A tyrosine on one of the target's helices stood out in this site, offering a binder both an aromatic ring to lean on and a hydroxyl for hydrogen bonding. The target was a reverse transcriptase zinc-binding domain-containing protein from Cannabis sativa, and the binder was a helical minibinder of 92 residues. All structures and binding effects described here were computed, not measured.

Target sequence: MLWTAVQDRLRTRARLKQMKVISDDCCLFCSNHSETKNHLFFSCIFATQCLLQIKSWLHWRIESVDLDVILRWIERSNKGRFRKSLWYAVIASVVYQIWRARNLMLWESKEPRVTEVTKNIKEEIKSRFTYVCPKRVSKNDAHWFTGIVQQ

Starting binder sequence: NSARKELMERFHDAIVRFLRKYGRRDKKEKREIVREFLEVAERFIREEMSSDEMEDRLFHILMRYNPRYAIYLPFLLDEFFEIYREYKRRRR

Structure prediction before any mutation:
Amino acid sequence: MLWTAVQDRLRTRARLKQMKVISDDCCLFCSNHSETKNHLFFSCIFATQCLLQIKSWLHWRIESVDLDVILRWIERSNKGRFRKSLWYAVIASVVYQIWRARNLMLWESKEPRVTEVTKNIKEEIKSRFTYVCPKRVSKNDAHWFTGIVQQ
Amino acid sequence: NSARKELMERFHDAIVRFLRKYGRRDKKEKREIVREFLEVAERFIREEMSSDEMEDRLFHILMRYNPRYAIYLPFLLDEFFEIYREYKRRRR
């Protein structure tokens, strides 16, 4: 299922305005665009900055911010099961942490910082994958993982 | 009670639709995810955990089984809370 094809049922501010629940649908992070699904997670400067830091951390050479393009790129990569699983987990954590940061801004007026969101993503991934059975990870992937854990 | 049972059935249906749309064909894995999700949802309905805690536990369940499911979790959560809000409104 392509992310862009998923029926938009998220309670973004654009959807809430469409439902006449609110009158202002501006993105809470940037204030320059309507808060649509695609803007919130992909085109907003906040989201693209978070993704840029993640790409730097993982040494991803892909320039796209389009989730479907990134997911296809991961799937087609010539990497082992451990690394691909970690890469998918990073994307899931990015989406989840952006959604949580938006809700904190909405309900608690706590303005998120890119570095804090990125730190939370890194901590989640390091914690989850450090305790995966090391004997079932290739030497190349184990060496690679040691490198990203120290960053 | 019958209202709570109906709510849990709607949650179950939402979870099954989610896994059918985004999951692979591993029936055993899907049944285990459904069971764990319903346990968390029931505790939330009984007010034994907050909505933030429920969201976090559901996220970590999906991450444990397959991170690819977890990418789409926000869509399931919005459906859950829409179902739950209707349930609470009818009980006012």

In the starting model, the binder's third helix met that tyrosine, Tyr96, through Asp56 and Phe59. Its fourth helix laid Ile71, Tyr72, Pro74 and Phe75 across a hydrophobic surface that included the target's Trp3, Val6, Val95 and Trp99. Each mutation was made on the best design so far.

The first design put threonine in place of the binder's Pro74, and predicted binding was essentially unaltered. Proline had rested against the target's Val95 and Trp99, whereas threonine kept only Trp99, and the binder's Lys21 lost touch with the target's Met1. Neither lost contact seemed decisive, and the starting design stayed.

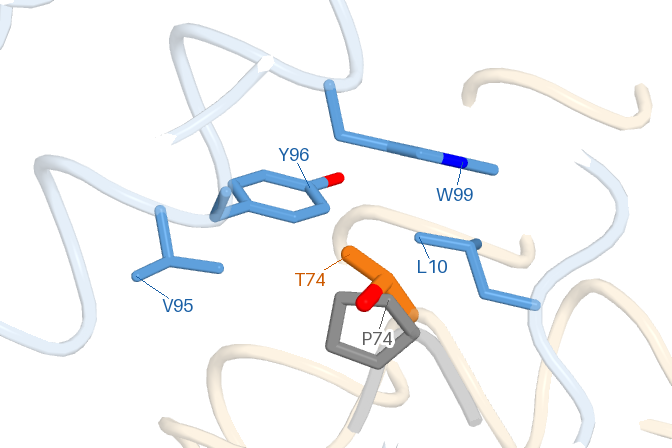
Threonine in place of Pro74, with the old side chain gray, the new one orange, and the target's Leu10, Val95, Tyr96 and Trp99 blue. These views use one predicted model apiece and draw its polar contacts as dashes; the discussion ignores those that don't recur across predictions.

With methionine in place of Asp52, in the binder's third helix, modelled binding was better than that of the starting design. Aspartate had only grazed the target's Arg100, while methionine lay against both Arg100 and Leu104. A flexible nonpolar side chain probably suited the leucine and the hydrocarbon stem of the arginine. Hydrogen bonds also appeared from the binder's Asp56 to the target's Tyr96 and from the backbone of the binder's Met63 to the target's Arg128, and these may have contributed. Met52 was carried forward.

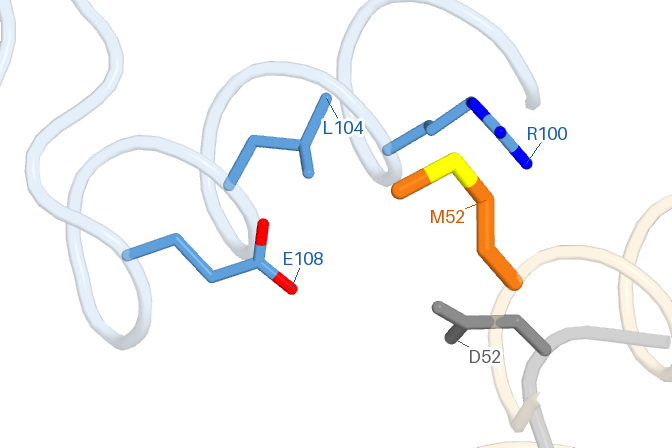
Methionine in place of Asp52, with the target's Arg100, Leu104 and Glu108.

After valine went in place of Glu82 in the fourth helix, the binder was expected to bind as before. A salt bridge to the target's Arg11 gave way to nonpolar contact with the same residue, and one may have offset the other. Glu82 was retained.

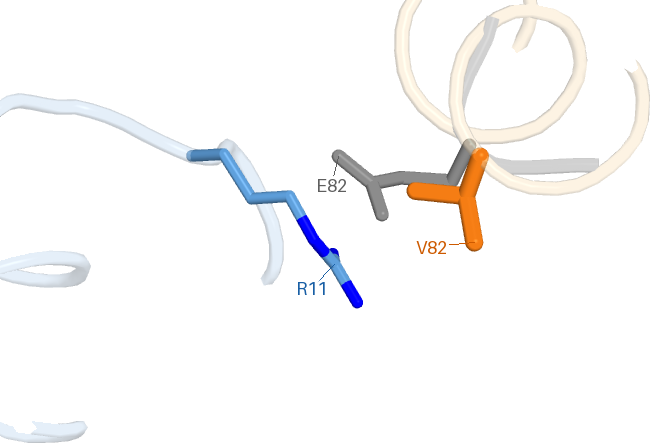
Valine in place of Glu82, beside the target's Arg11.

The computed outcome for glutamine in place of the binder's Phe81, set against the best design so far, was a gain. This fourth-helix phenylalanine had made no lasting contact with the target, and glutamine only brushed its Trp99 and Asn103. Elsewhere, the backbone of the binder's Ile71 gained a hydrogen bond to the target's Trp3, the binder's Tyr72 regained the target's Val6, and the binder's Leu77 met the target's Tyr96. The benefit may have come from a subtle reseating of the helix, since glutamine's own contacts explained little. Gln81 joined Met52 in the best design so far.

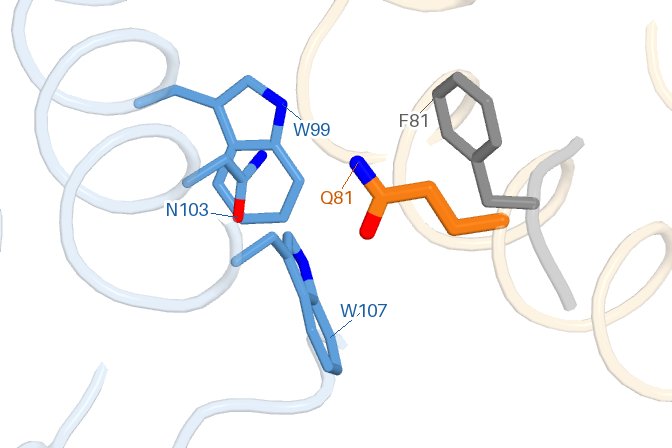
Glutamine in place of Phe81, with the target's Trp99, Asn103 and Trp107.

Following the mutation that put histidine in place of the binder's Tyr72, predicted binding was about the same. Tyrosine had hydrogen-bonded to the backbone of the target's Met1 and covered Met1, Trp3 and Val6. The smaller ring reached only Trp3, which suggested that the other contacts were dispensable. Tyr72 stayed.

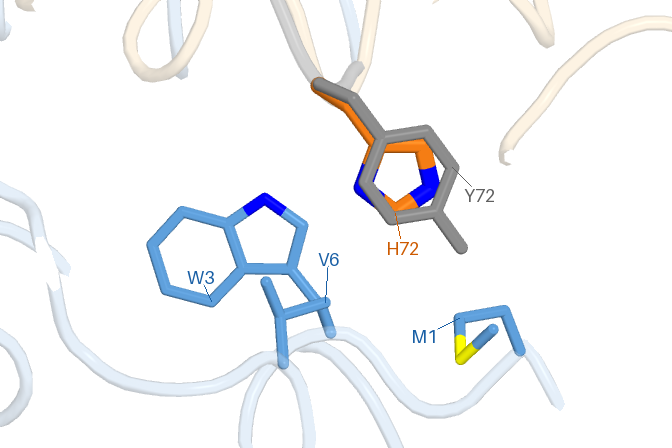
Histidine in place of Tyr72, with the target's Met1, Trp3 and Val6.

With leucine in place of Lys88, far along the binder's fourth helix, modelled binding was on par with that of the best design so far. Neither side chain engaged the target consistently, so the charge probably mattered little there. The mutation was dropped.

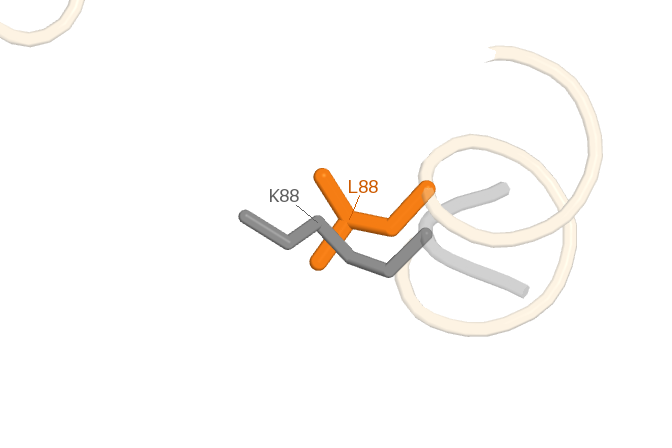
Leucine in place of Lys88, with no target residue near enough to draw.

Given alanine in place of Glu55 in the third helix, the binder was predicted to hold on much as before. The backbone hydrogen bond to the target's Tyr96 survived, and alanine added nonpolar contact with Tyr96 and Trp99. The binder's Met52 also reached that tryptophan, and its Asp78 hydrogen-bonded to it. However, Asp78 lost its salt bridge to the target's Arg11, and the binder's Lys21 came near the target's similarly charged Arg9. These shifts may have cancelled out, and Glu55 was kept.

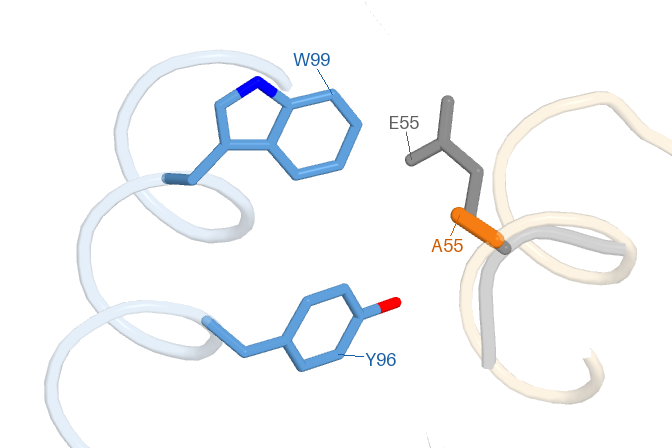
Alanine in place of Glu55, with the target's Tyr96 and Trp99.

For serine in place of Ala70, in the binder's fourth helix, the computed comparison with the best design so far was a wash. Both residues merely skimmed the target's Ala92, and the hydroxyl found no partner across the interface. The binder's Phe59 picked up the target's Glu124 without evident benefit, and Ala70 remained.

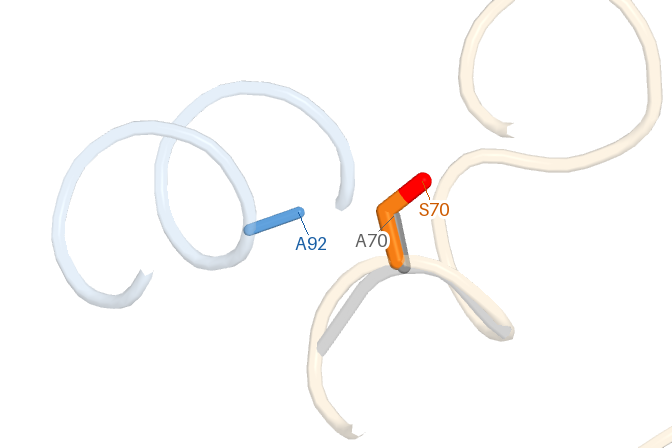
Serine in place of Ala70, beside the target's Ala92.

Tyrosine in place of the binder's Phe59 left predicted binding effectively unchanged. Phenylalanine had sat against the target's Ala92, Ser93 and Tyr96. Tyrosine traded Ala92 for Glu124 and hydrogen-bonded to Ser93 and Glu124, while the binder's Met63 and Pro74 reached the target's Ala92 and Phe41, respectively. Polar groups must shed water to pair up, so the new bonds may only have repaid that cost. Phe59 stayed.

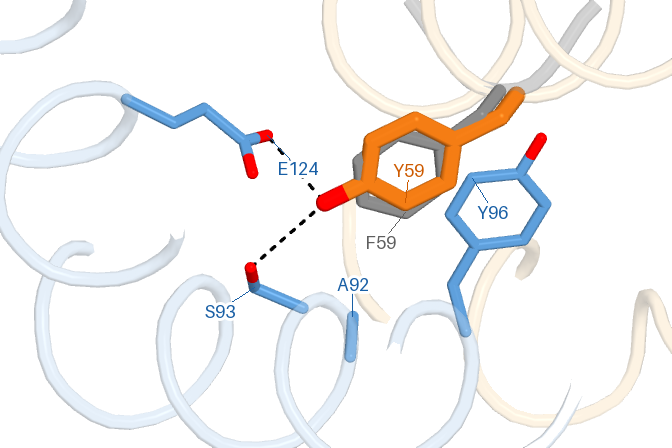
Tyrosine in place of Phe59, with the target's Ala92, Ser93, Tyr96 and Glu124.

Modelled binding with alanine in place of the binder's Arg85 roughly matched that of the best design so far. This fourth-helix arginine had started near the target's Arg11, a possible source of repulsion, but by now had no stable contact, so there was probably little to relieve. Alanine made none either, although the binder's Phe75 gained the target's Asp8. Arg85 was retained.

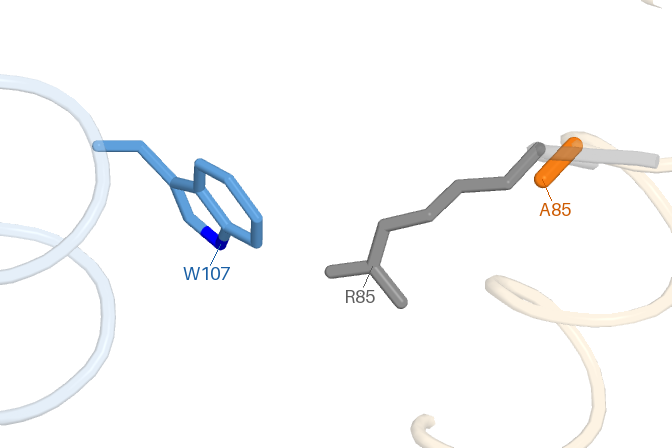
Alanine in place of Arg85, with the target's Trp107.

After phenylalanine went in place of Tyr72, the binder was expected to bind about as tightly. Removing the hydroxyl cost the hydrogen bond to the target's Met1 backbone, but the ring still covered Met1, Trp3 and Val6, and the binder's Phe59 touched the target's Glu124. As with histidine, that bond appeared to be worth little. The mutation was not kept.

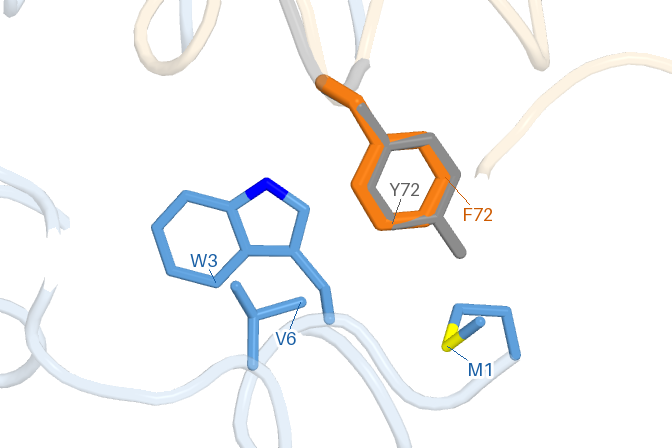
Phenylalanine in place of Tyr72, with the target's Met1, Trp3 and Val6.

The predicted outcome for glutamine in place of the binder's Phe59 was neither gain nor loss against the best design so far. Glutamine stayed on the target's Tyr96 and hydrogen-bonded to Glu124 but gave up Ala92 and Ser93, and the binder's Met63 no longer lay against the target's Arg128. Every residue tried at position 59 touched Tyr96, which may have mattered more than having a ring. Phe59 again remained.

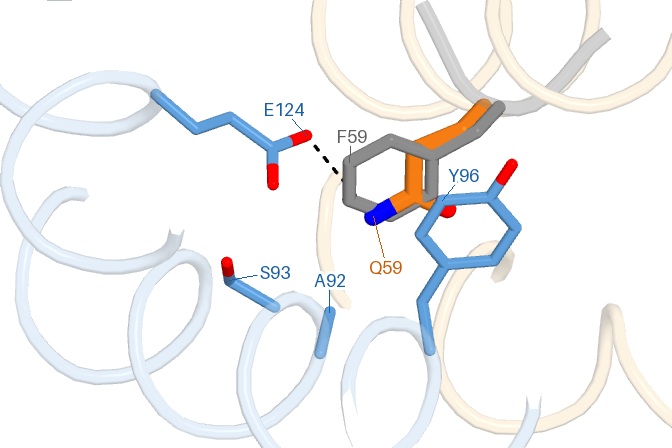
Glutamine in place of Phe59, with the target's Ala92, Ser93, Tyr96 and Glu124.

Following a charge reversal in the binder's fourth helix, glutamate in place of Arg68, computed binding was largely unaltered. The salt bridge to the target's Glu75 vanished, contact with its Tyr88 persisted, and the binder's Phe59 gained the target's Glu124. The bridge apparently contributed little, as is common where water screens charges. Arg68 stayed.

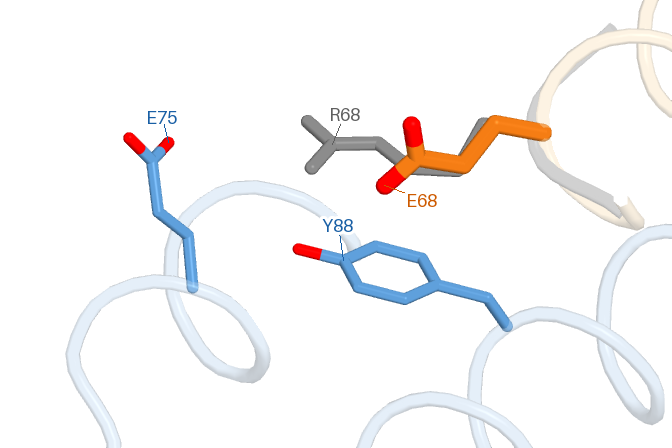
Glutamate in place of Arg68, with the target's Glu75 and Tyr88.

With arginine in place of His60, in the binder's third helix, predicted binding was level with that of the best design so far. Histidine had hydrogen-bonded to the target's Glu124 at the start but now only grazed Glu124 and Arg128. Arginine formed a salt bridge with Glu124, perhaps offset by the cost of immobilizing a long side chain. His60 was kept.

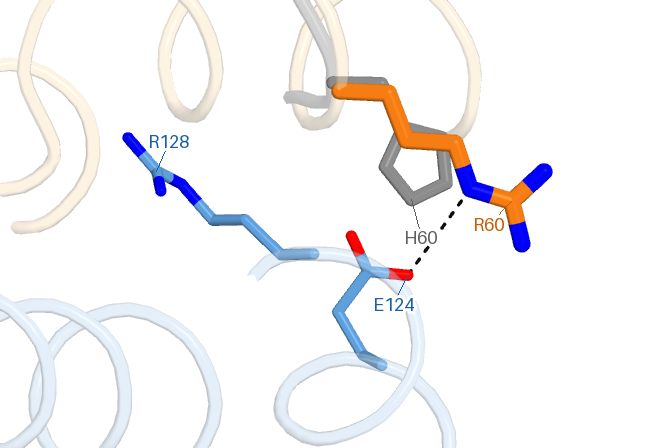
Arginine in place of His60, with the target's Glu124 and Arg128.

Given methionine in place of Arg64 in the third helix, the binder was expected to bind as it had before. Either side chain made only glancing contact with the target's Arg128, so removing the positive charge probably relieved little repulsion. The binder's Pro74 gained the target's Phe41, while the backbone of the binder's Ile71 lost its hydrogen bond to the target's Trp3. Arg64 remained.

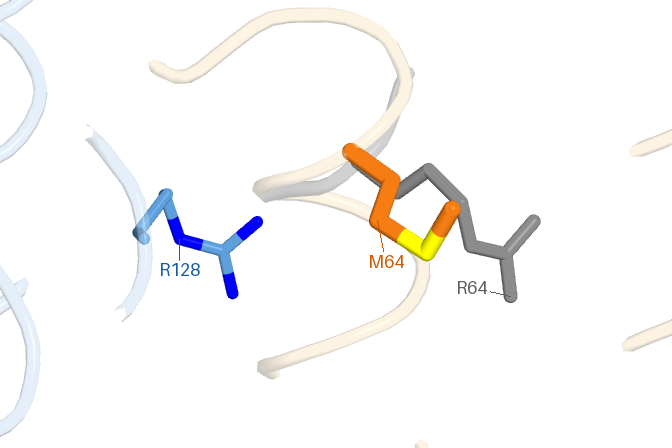
Methionine in place of Arg64, beside the target's Arg128.

The best design overall carried methionine in place of Asp52 and glutamine in place of Phe81. It was predicted to bind better than the starting design, and its interface was modelled with confidence.

Final binder sequence: NSARKELMERFHDAIVRFLRKYGRRDKKEKREIVREFLEVAERFIREEMSSMEMEDRLFHILMRYNPRYAIYLPFLLDEFQEIYREYKRRRR

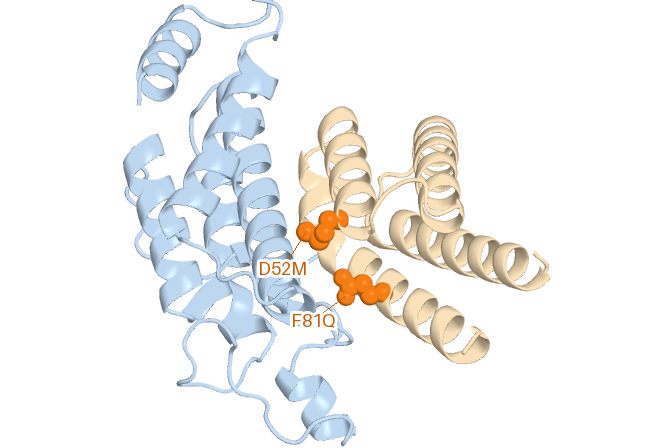
The whole final complex, with the target pale blue, the binder pale orange, and the binder's Met52 and Gln81 side chains as orange spheres.

The predictions favored a binder with a long nonpolar side chain at position 52, against the target's Arg100 and Leu104, and glutamine over phenylalanine at position 81, on the edge of the interface. The binder's hydrophobic Met63, Pro67, Ile71, Leu73, Phe75 and Leu77 covered much of the site, while its acidic Asp56 and Asp78 paired with the target's Arg100 and Arg11. None of these was mutated, so their importance rested on contacts alone. Binder position 72 accepted each ring tried against the target's Trp3, and position 59 accepted an aromatic or amide side chain against the target's Tyr96.

No mutation was predicted to clearly weaken binding, so no side chain was ruled out. What the predictions discouraged was relying on extra polar bonds to the target's Glu124, or on removing charges at binder positions 64, 85 and 88, which scarcely met the target. They favored keeping the hydrophobic face intact and extending it toward the target's Leu104.